Designing a minibinder against a Chitinophagaceae beta-ketoacyl synthase-like protein

The target is a beta-ketoacyl synthase-like N-terminal domain-containing protein from Chitinophagaceae, and the sequence here may be just one domain of it. The site takes in a strand running from N135 to T139, helical residues such as D97, F101, F113 and F147, and the nearby loops.

Target sequence: MYNGEAYITGSCVIRNNRVYKDGALLWEAPQDQELPEFLRAGYDHFAGQYPKFHKMDPLSKLGWLATEVLLKDQPLSVPPERTGLVLANKSASLDTDLRYFDTVKDIASPALFVYTLPNIVMGEISIRHGFKGENAFFTMDTFDAAFIAGYVTQLFAEGAVSACICGWVEVMGPVYDVFLYRVEQQGAGVLFNTGNLQEIISI

The starting binder, 81 residues long: GRLIVKVKKDLSEEEKEEIKSFLEEKYPGLKIEFYYKNGFTFIDIDIDSLKDDGEFVLLKIDVHEILPKKGLIQFLQANFN

Predicted complex (target, then binder):
């Protein structure tokens, strides 16, 4: 039962070829490494045994990898059937949409077409972890921590979730920024609110 | 198939007409319905008239560009298989 408080019990930031967990730098690739090689190296470093990863678009790879880091050796306090997933970005699936259009000039890629919808990243994460709670993907100009905090808090209050992963997964060509939070009703962490969401990503 | 888009805003009749007119002009044969529920305007688009997957992707890009970004946009589902 939701008691009016929830806590940020973990975070993952993937930015500038660096992977952070709970504010600490875990891994860094060469700064001149382009995104496709960065993702391949990150998969090898953190995950290694999920061949479907290699068929994902960049948006899905980023969201999936960040979730692996966020949950590594640190299971959520509730079953995945009670875990929600609330993501946002600016570009929706536009990076993949444009890549798909490049293939249409010759022979359209059916594999790439699957990823021309921003909700697919949530599908890939949910399939991997068995998440069956409420999920949503929002498009907005910049990360709105107040909106995300309010939306996820309402999911707890309505009994729709007992834990939630939320955050930002953005990619457009070579430019990307990813930050995810794990939010639970119990555990070691800071209070789940707008200010703490903003402070965690100011690295 | 269908494309359902949620916008966290009670769109005015003028905003709905602008969206509808733009999309129908560019994609003849679309059937577009609006309804408001739980703080969101739902844009329910029947995409059976689209010629191929390329037109579907174009439609998504156009929807992404014509909707107010400050109103927060959620794409729900598209049936394309």
């Amino acid at each position: 039962m939701y008691n009016g408080e929830a806590y940020i019990t973990g975070s993952c930031v993937i930015r500038n070829n660096r992977v952070y967990k709970d504010g600490a730098l875990l891994w860094e690739a060469p700064q001149d490494q382009e995104l496709p090689e960065f993702l391949r190296a990150g998969y090898d470093h953190f995950a290694g045994q999920y061949p479907k990863f290699h068929k994902m678009d960049p948006l899905s790879k980023l969201g999936w990898l960040a979730t692996e880091v966020l949950l590594k050796d640190q299971p959520l306090s509730v079953p995945p059937e009670r875990t929600g997933l609330v993501l946002a970005n600016k570009s929706a699936s536009l990076d993949t949409d444009l890549r798909y259009f490049d293939t249409v000039k010759d022979i359209a890629s059916p594999a790439l077409f699957v990823y021309t919808l921003p909700n697919i990243v949530m599908g890939e994460i949910s399939i991997r972890h068995g998440f069956k709670g409420e999920n949503a993907f929002f498009t907005m100009d910049t990360f709105d921590a107040a909106f995300i905090a309010g939306y996820v808090t309402q999911l707890f209050a309505e009994g729709a979730v007992s834990a939630c992963i939320c955050g930002w997964v953005e990619v457009m060509g070579p430019v990307y920024d990813v930050f995810l939070y794990r939010v639970e009703q119990q555990g070691a962490g800071v209070l789940f609110n707008t200010g703490n969401l903003q402070e965690i990503i100011s690295i | 198939g269908r494309l359902i888009v949620k916008v966290k805003k009670d769109l005015s009749e003028e905003e709905k007409e602008e969206i509808k007119s733009f999309l129908e002009e560019k994609y003849p044969g679309l059937k577009i319905e609006f309804y408001y529920k739980n703080g969101f305007t739902f844009i329910d688009i029947d995409i059976d008239s689209l010629k191929d997957d390329g037109e579907f992707v174009l439609l998504k890009i156009d929807v992404h560009e014509i909707l107010p970004k400050k109103g927060l946009i959620q794409f729900l589902q598209a049936n394309f298989n």

Every structure here is computed, and every statement about binding is inferred from those structures, with nothing measured. Each step applies changes to the template, meaning the best design so far. The first template is the starting binder, which the prediction cannot place reliably on the target.

Step 1 is G54A, in the binder's second helix, where the glycine has no dependable contacts to describe. The change leaves a far stronger predicted binder, which becomes the template. It now has a defined pose, with A54 against target V104. Alanine favors a helix much more than glycine does, so it probably steadies this segment while adding a small nonpolar contact.

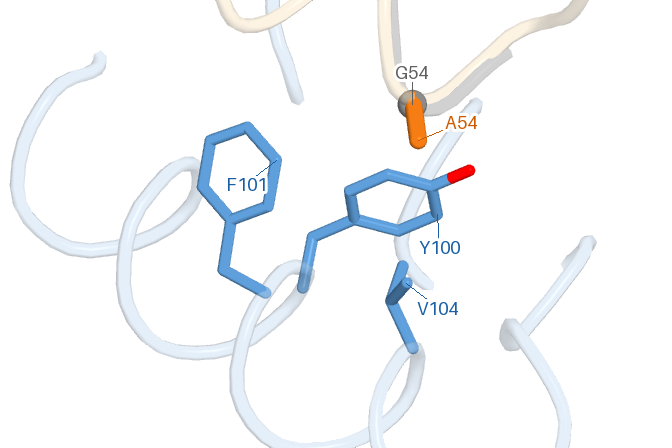
G54A with target Y100, F101 and V104, showing the old side chain in gray, the new one in orange and target residues in blue. Throughout, dashed lines are the polar contacts of just the one model drawn; only those that persist from model to model count as bonds in the text.

Step 2 is L76F, in the binder's fourth strand, where the leucine has no consistent target contact. The variant is predicted to underperform the template and is dropped. F76 lies against target T139 and hydrogen-bonds to it through its own backbone, but binder A78 loses target L117. Fitting the ring may shift the strand.

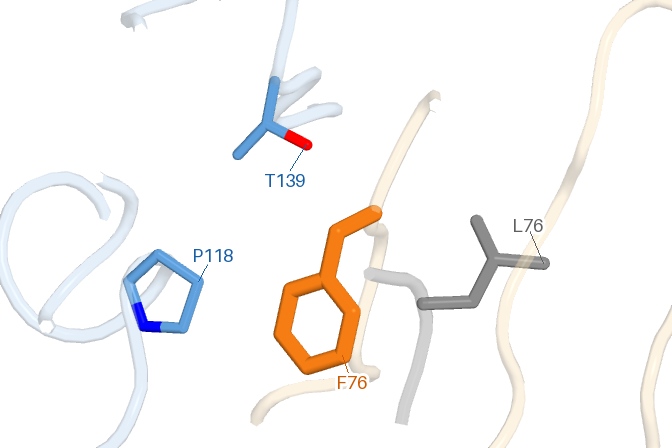
L76F near target P118 and T139, with the old binder overlaid on the new pose.

Step 3 is D53I/K69I, both in the second helix, where D53 rests on target F113 and K69 on target D141. The pair makes for a far worse binder in the model, with no reliable placement. Losing a lysine beside an aspartate could hurt, as could exposing more hydrophobic surface, but the changes cannot be separated.

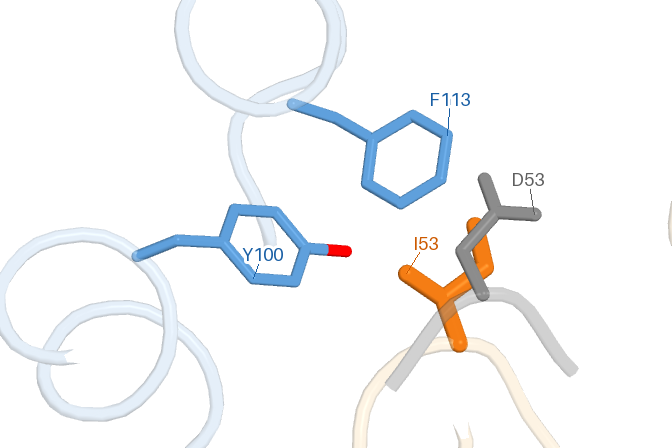
D53I with target Y100 and F113.

Step 4 is D53I/I73H. D53 contacts target F113, while I73, in a binder loop, only grazes target F138 and T139. Predicted affinity falls sharply, and again there is no dependable pose. D53I is common to this step and the previous one, which makes it a suspect without isolating it.

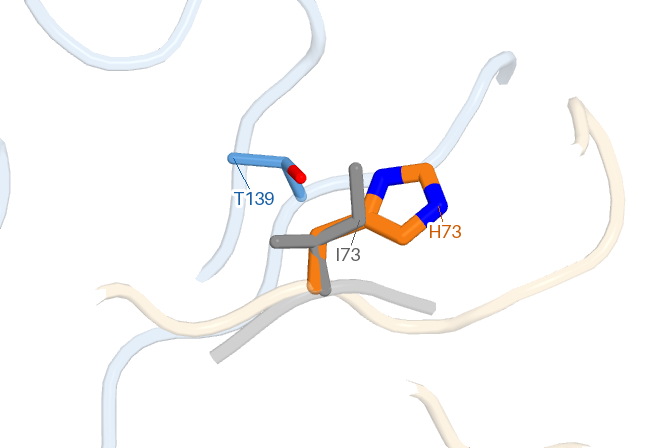
I73H near target T139, with the variant overlaid on the template's pose.

Step 5 is F56Y/L72R. Helix residue F56 sits on target F113, and loop residue L72 brushes target T139 and M140. The changes leave a weaker predicted binder. Both new side chains keep those contacts, though binder K60 comes away from target L117. The contacts offer little explanation beyond that.

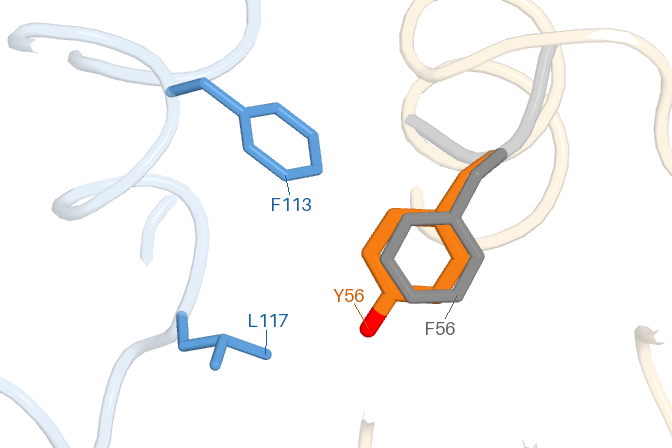
F56Y with target F113 and L117.

Step 6 is V57I/I73H. On the helix, V57 nestles among target D97, Y100, F101, F113 and T116, while I73 skims target F138 and T139. This variant is expected to underperform the template. I57 loses target F101, and H73 rests on target T139 with a backbone hydrogen bond. Binder D53 gains target Y100, but binder K60 and A78 lose target L117, and binder H64 loses target T139. Either change could be nudging the binder out of its seat.

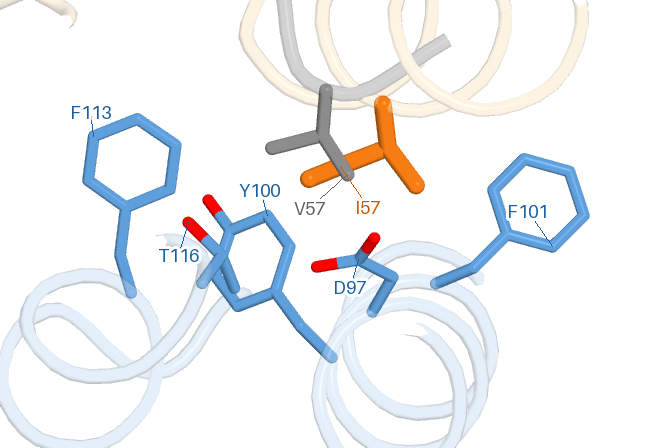
V57I among target D97, Y100, F101, F113 and T116.

Step 7 is F40E, in the binder's third strand, where the phenylalanine meets target F138. The change makes for a worse binder in the prediction. E40 has no stable target contact, so the cost may be the lost packing, the added charge, or both.

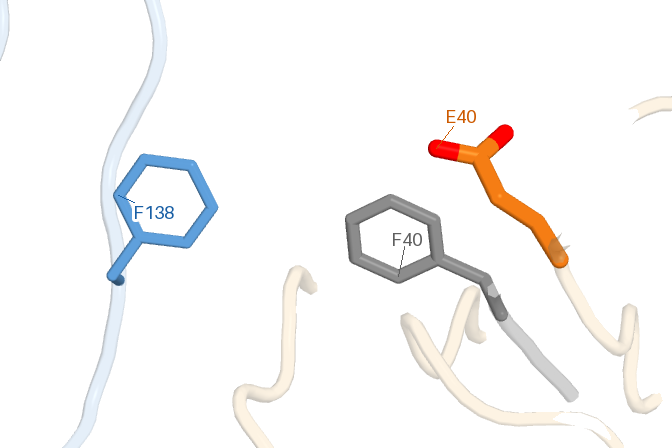
F40E with target F138.

Step 8 is F75E, in the fourth strand, where the ring only just reaches target N119. Predicted affinity stays about level, so the template still carries G54A alone. E75 lies against target F138 while binder H64 loses target T139, and these effects may cancel.

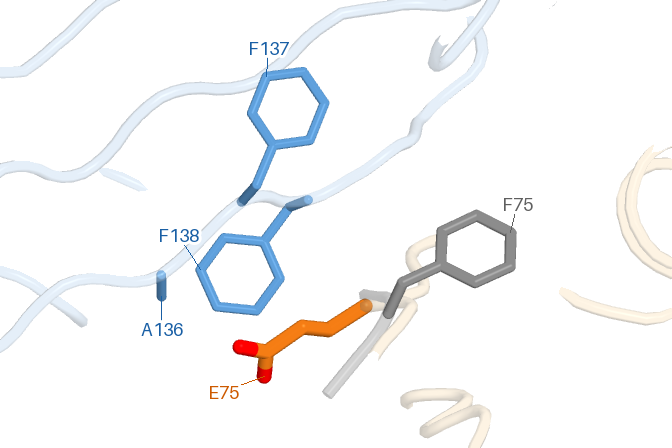
F75E with target A136, F137 and F138, the old binder overlaid on the new pose.

Step 9 is P68K/F75E. P68, in the second helix, has no lasting target contact, and F75 grazes target N119. The pair leaves a stronger predicted binder, and both changes join the template. K68 brushes target K90, E75 lies on target A136 and F138, and binder Q74 gains a hydrogen bond to target T139. Since F75E alone is about neutral, P68K seems to matter, by itself or together with E75. Removing a proline late in the helix plausibly relaxes the backbone leading to the loop and strand.

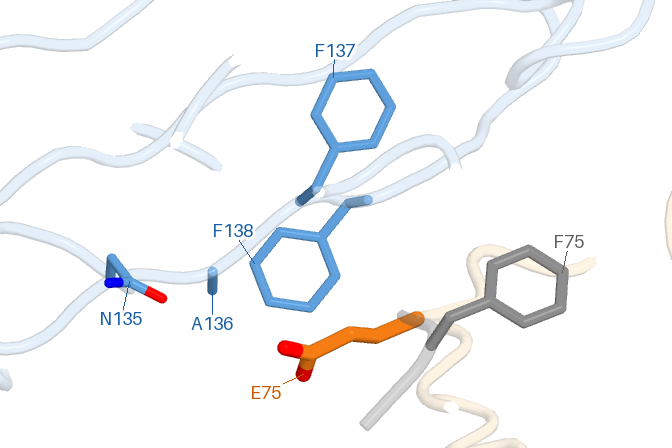
F75E with target N135 through F138, the old binder overlaid on the new pose.

Step 10 is L58D/I73M. Helix residue L58 covers target F101, and in this template I73 is seated against target F138, M140 and F147. The variant is predicted to fall far short of the template and cannot be placed with confidence. A carboxylate facing an aromatic patch is a likely problem, although the methionine may contribute.

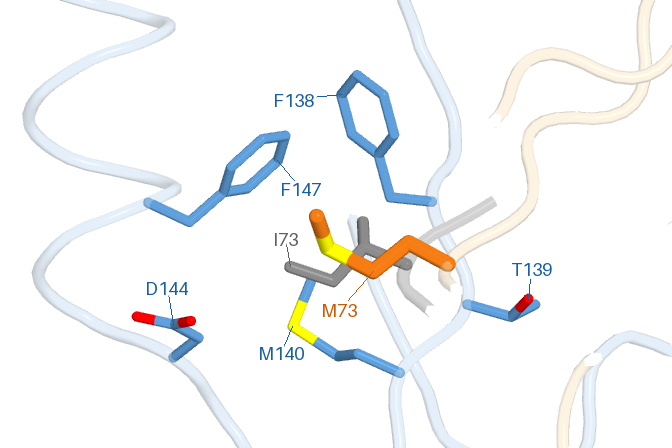
I73M near target F138, M140 and F147, with the variant overlaid on the template's pose.

Step 11 is F40V/H64L. F40 touches target F138, while helix residue H64 contacts target A92 and T139 and hydrogen-bonds to the backbone of target K90. The pair makes for an essentially unchanged binder in the model and is not kept. V40 has no consistent target contact, L64 only grazes A92 and T139, binder K60 loses its packing against target T116, and binder Q74 loses a hydrogen bond to target T139. These contacts appear dispensable, which hints that the trouble with F40E involves the glutamate itself.

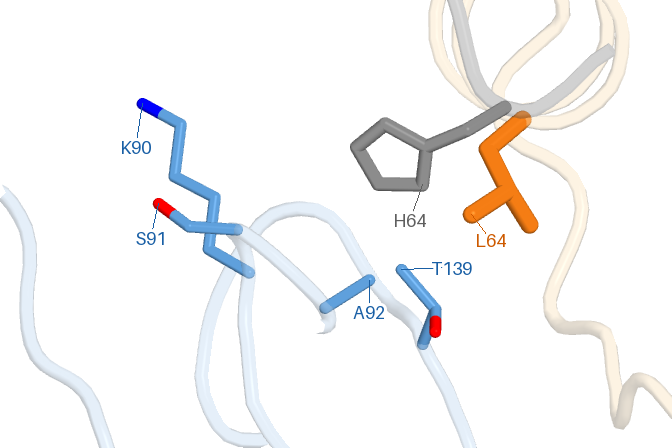
H64L with target K90, S91, A92 and T139.

Step 12 is D53F, replacing the aspartate that rests on target F113. Computed affinity falls relative to the template. F53 still contacts F113, and binder K68 now sits close to the like-charged target K90. That repulsion may count, and an aspartate may also suit the beginning of a helix better than a bulky hydrophobic residue, which would fit the D53I variants too.

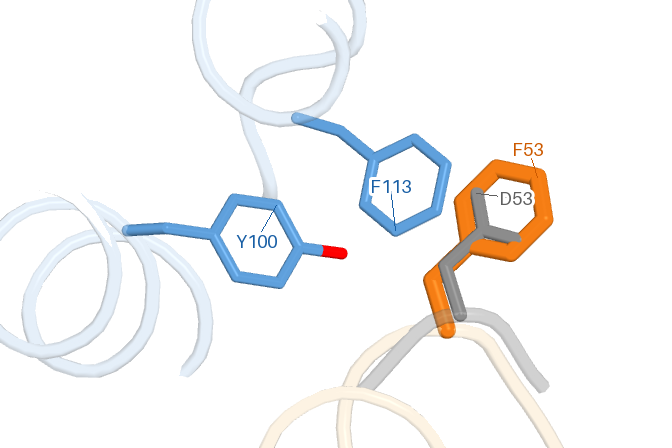
D53F with target Y100 and F113.

Step 13 is K60R/E65H, both on the helix. K60 forms a salt bridge with target D97, hydrogen-bonds to target S93 and the T116 backbone, and leans on T116, while E65 just reaches target L94. The changes leave a far weaker predicted binder. R60 keeps those polar interactions and lies against target L117, H65 has no firm contact, and binder L76 gains target P118. The contacts do not explain so large a drop, though arginine's broader head may fit less comfortably.

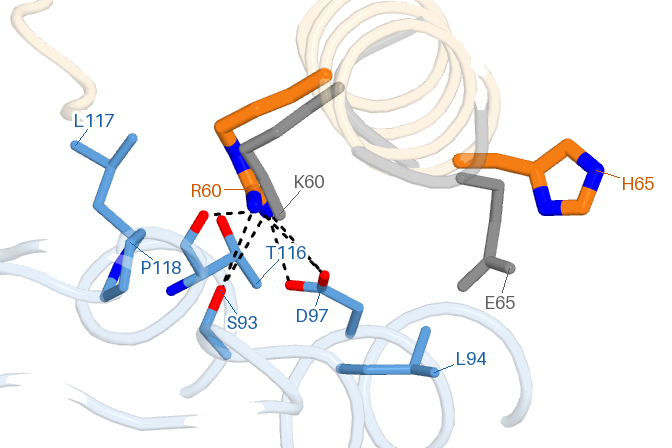
K60R/E65H with target S93, L94, D97, T116, L117 and P118.

Step 14 is D53P/Q74V. D53 touches target F113, and Q74, in the fourth strand, pairs backbone to backbone with target T139 and also hydrogen-bonds to it through its side chain. The variant is predicted to outbind the template by a wide margin and replaces it. P53 stays on F113, and V74 keeps the pairing, now bonding to T139 entirely through its backbone. Binder E75 gains a hydrogen bond to the backbone of target F137, and binder K60 and L76 reach target P118, while binder F56 loses target L117 and binder F80 loses target F113. Proline often suits a helix's first turn and valine favors strands, so either or both may help preform the bound shape.

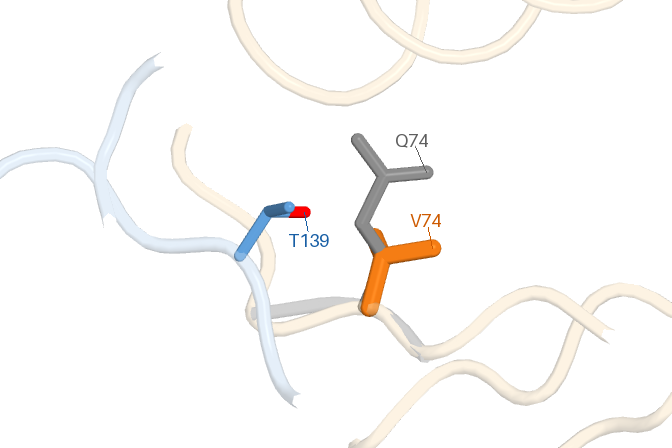
Q74V with target T139.

Step 15 is K60M/V74L. K60 ties together target S93, D97 and the T116 backbone and touches target P118, while V74 pairs with target T139. The changes make for a far worse modelled binder, with no trustworthy pose. Methionine has much of lysine's reach but cannot replace its charged, hydrogen-bonding tip. Leucine also favors strands less than valine, so both may cost something.

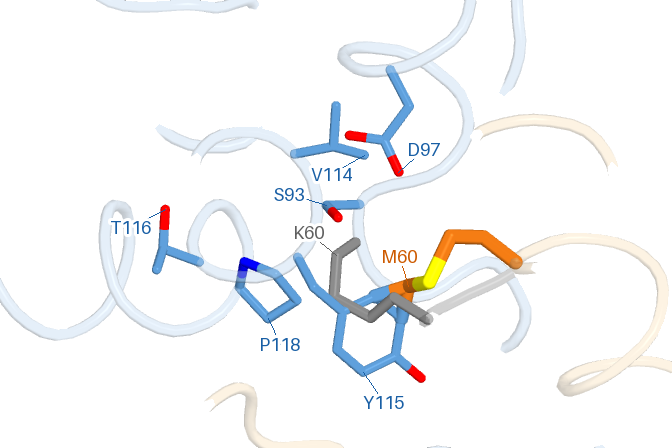
K60M with target S93, D97, T116 and P118.

Step 16 is F56R/I73M. F56 lies on target F113, and I73 on target F138, M140 and F147. Predicted affinity drops steeply. R56 finds no regular partner, and M73 trades target F138 for D144. Binder A78 gains target L117, but binder K60, H64 and E75 lose, respectively, target P118, A92 and the hydrogen bond to F137. Poorer coverage of the target's aromatic rings is a plausible cause.

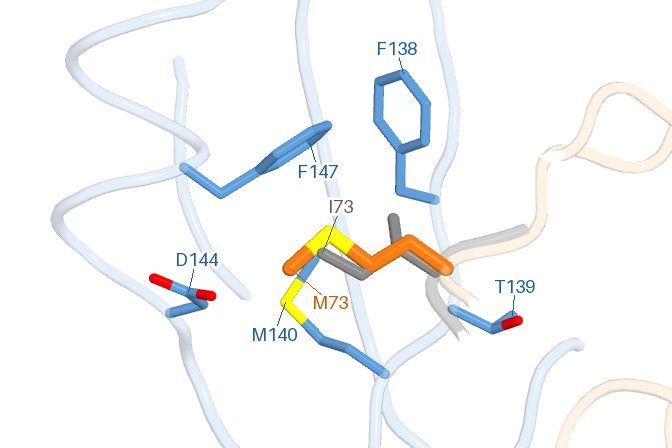
I73M with target F138, M140, D144 and F147.

Step 17 is A78Y, in the fourth strand, where the alanine sits against target P118. The change leaves a much weaker predicted binder. Y78 spans target L117 and P118, and binder F56 regains L117, but binder K60 loses P118 and binder E75 loses its hydrogen bond to target F137. The large ring probably acts as a wedge, adding local contact at the expense of the wider fit.

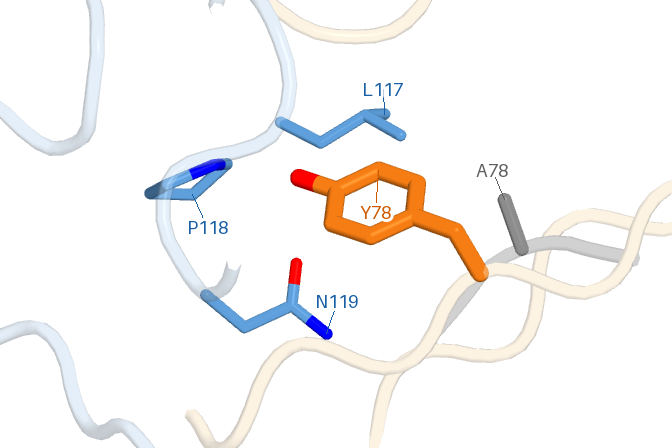
A78Y with target L117, P118 and N119.

Step 18 is I61K/V74T. Helix residue I61 lies across target L94, D97 and F101, and V74 pairs with target T139. The variant is expected to underperform the template badly. K61 keeps only L94, and T74 keeps only the backbone-to-backbone bond. Binder F56, K60 and A78 pick up target L117, while binder K60 and L76 leave target P118 and binder E75 loses its bond to target F137. A charge in this largely nonpolar patch seems the likelier cause, but V74T is not tested separately.

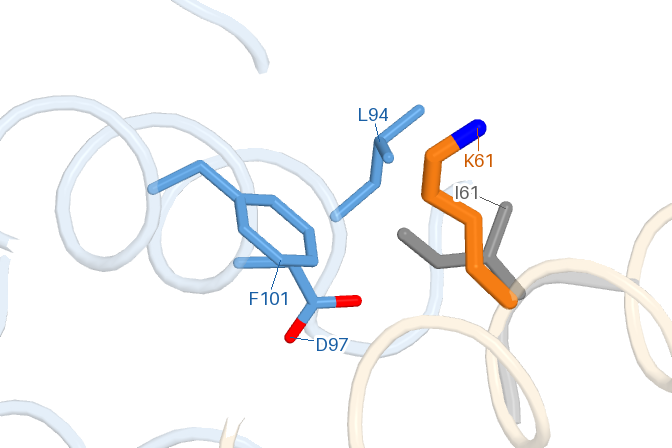
I61K with target L94, D97 and F101.

The best design overall comes from step 14 and carries D53P/G54A/P68K/Q74V/F75E. It is predicted to bind far better than the start, with a confidently modelled interface.

Final sequence: GRLIVKVKKDLSEEEKEEIKSFLEEKYPGLKIEFYYKNGFTFIDIDIDSLKDPAEFVLLKIDVHEILKKKGLIVELQANFN

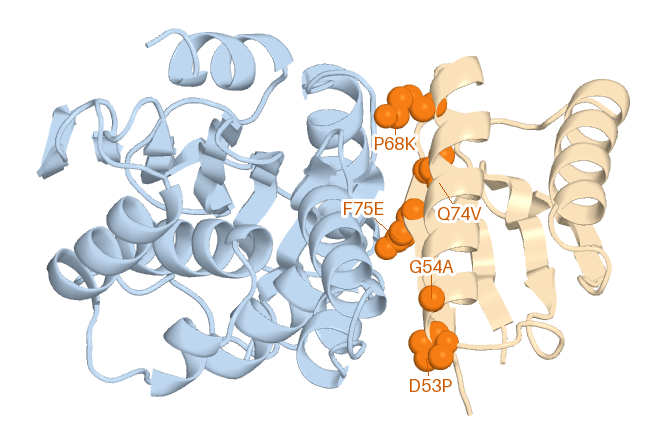
The final complex, with the target in pale blue, the binder in pale orange and side chains that differ from the start as orange spheres.

For this target, the predictions favor a binder that sets a helix against the helical patch and a strand alongside the target's strand. On the helix, they favor nonpolar side chains at binder F56, V57, L58 and I61 to cover target L94, Y100, F101 and F113, with a lysine at 60 to reach target S93, D97 and the T116 backbone. Binder I73 covers target F138, M140 and F147. Along the strand, binder V74 pairs with target T139, binder E75 bonds to target F137, and binder L76 and a small A78 meet target P118. Binder F40 and H64 look more negotiable. Many of these preferences rest on paired changes, so treat the individual assignments with caution.

The predictions also favor residues that suit the binder's local backbone: proline at 53, alanine at 54, no proline at 68 and valine at 74. They argue against bulky hydrophobic residues at 53, aromatic rings at 76 or 78, glutamate at 40, replacing the lysine at 60, and charges at the nonpolar helix positions 56, 58 and 61.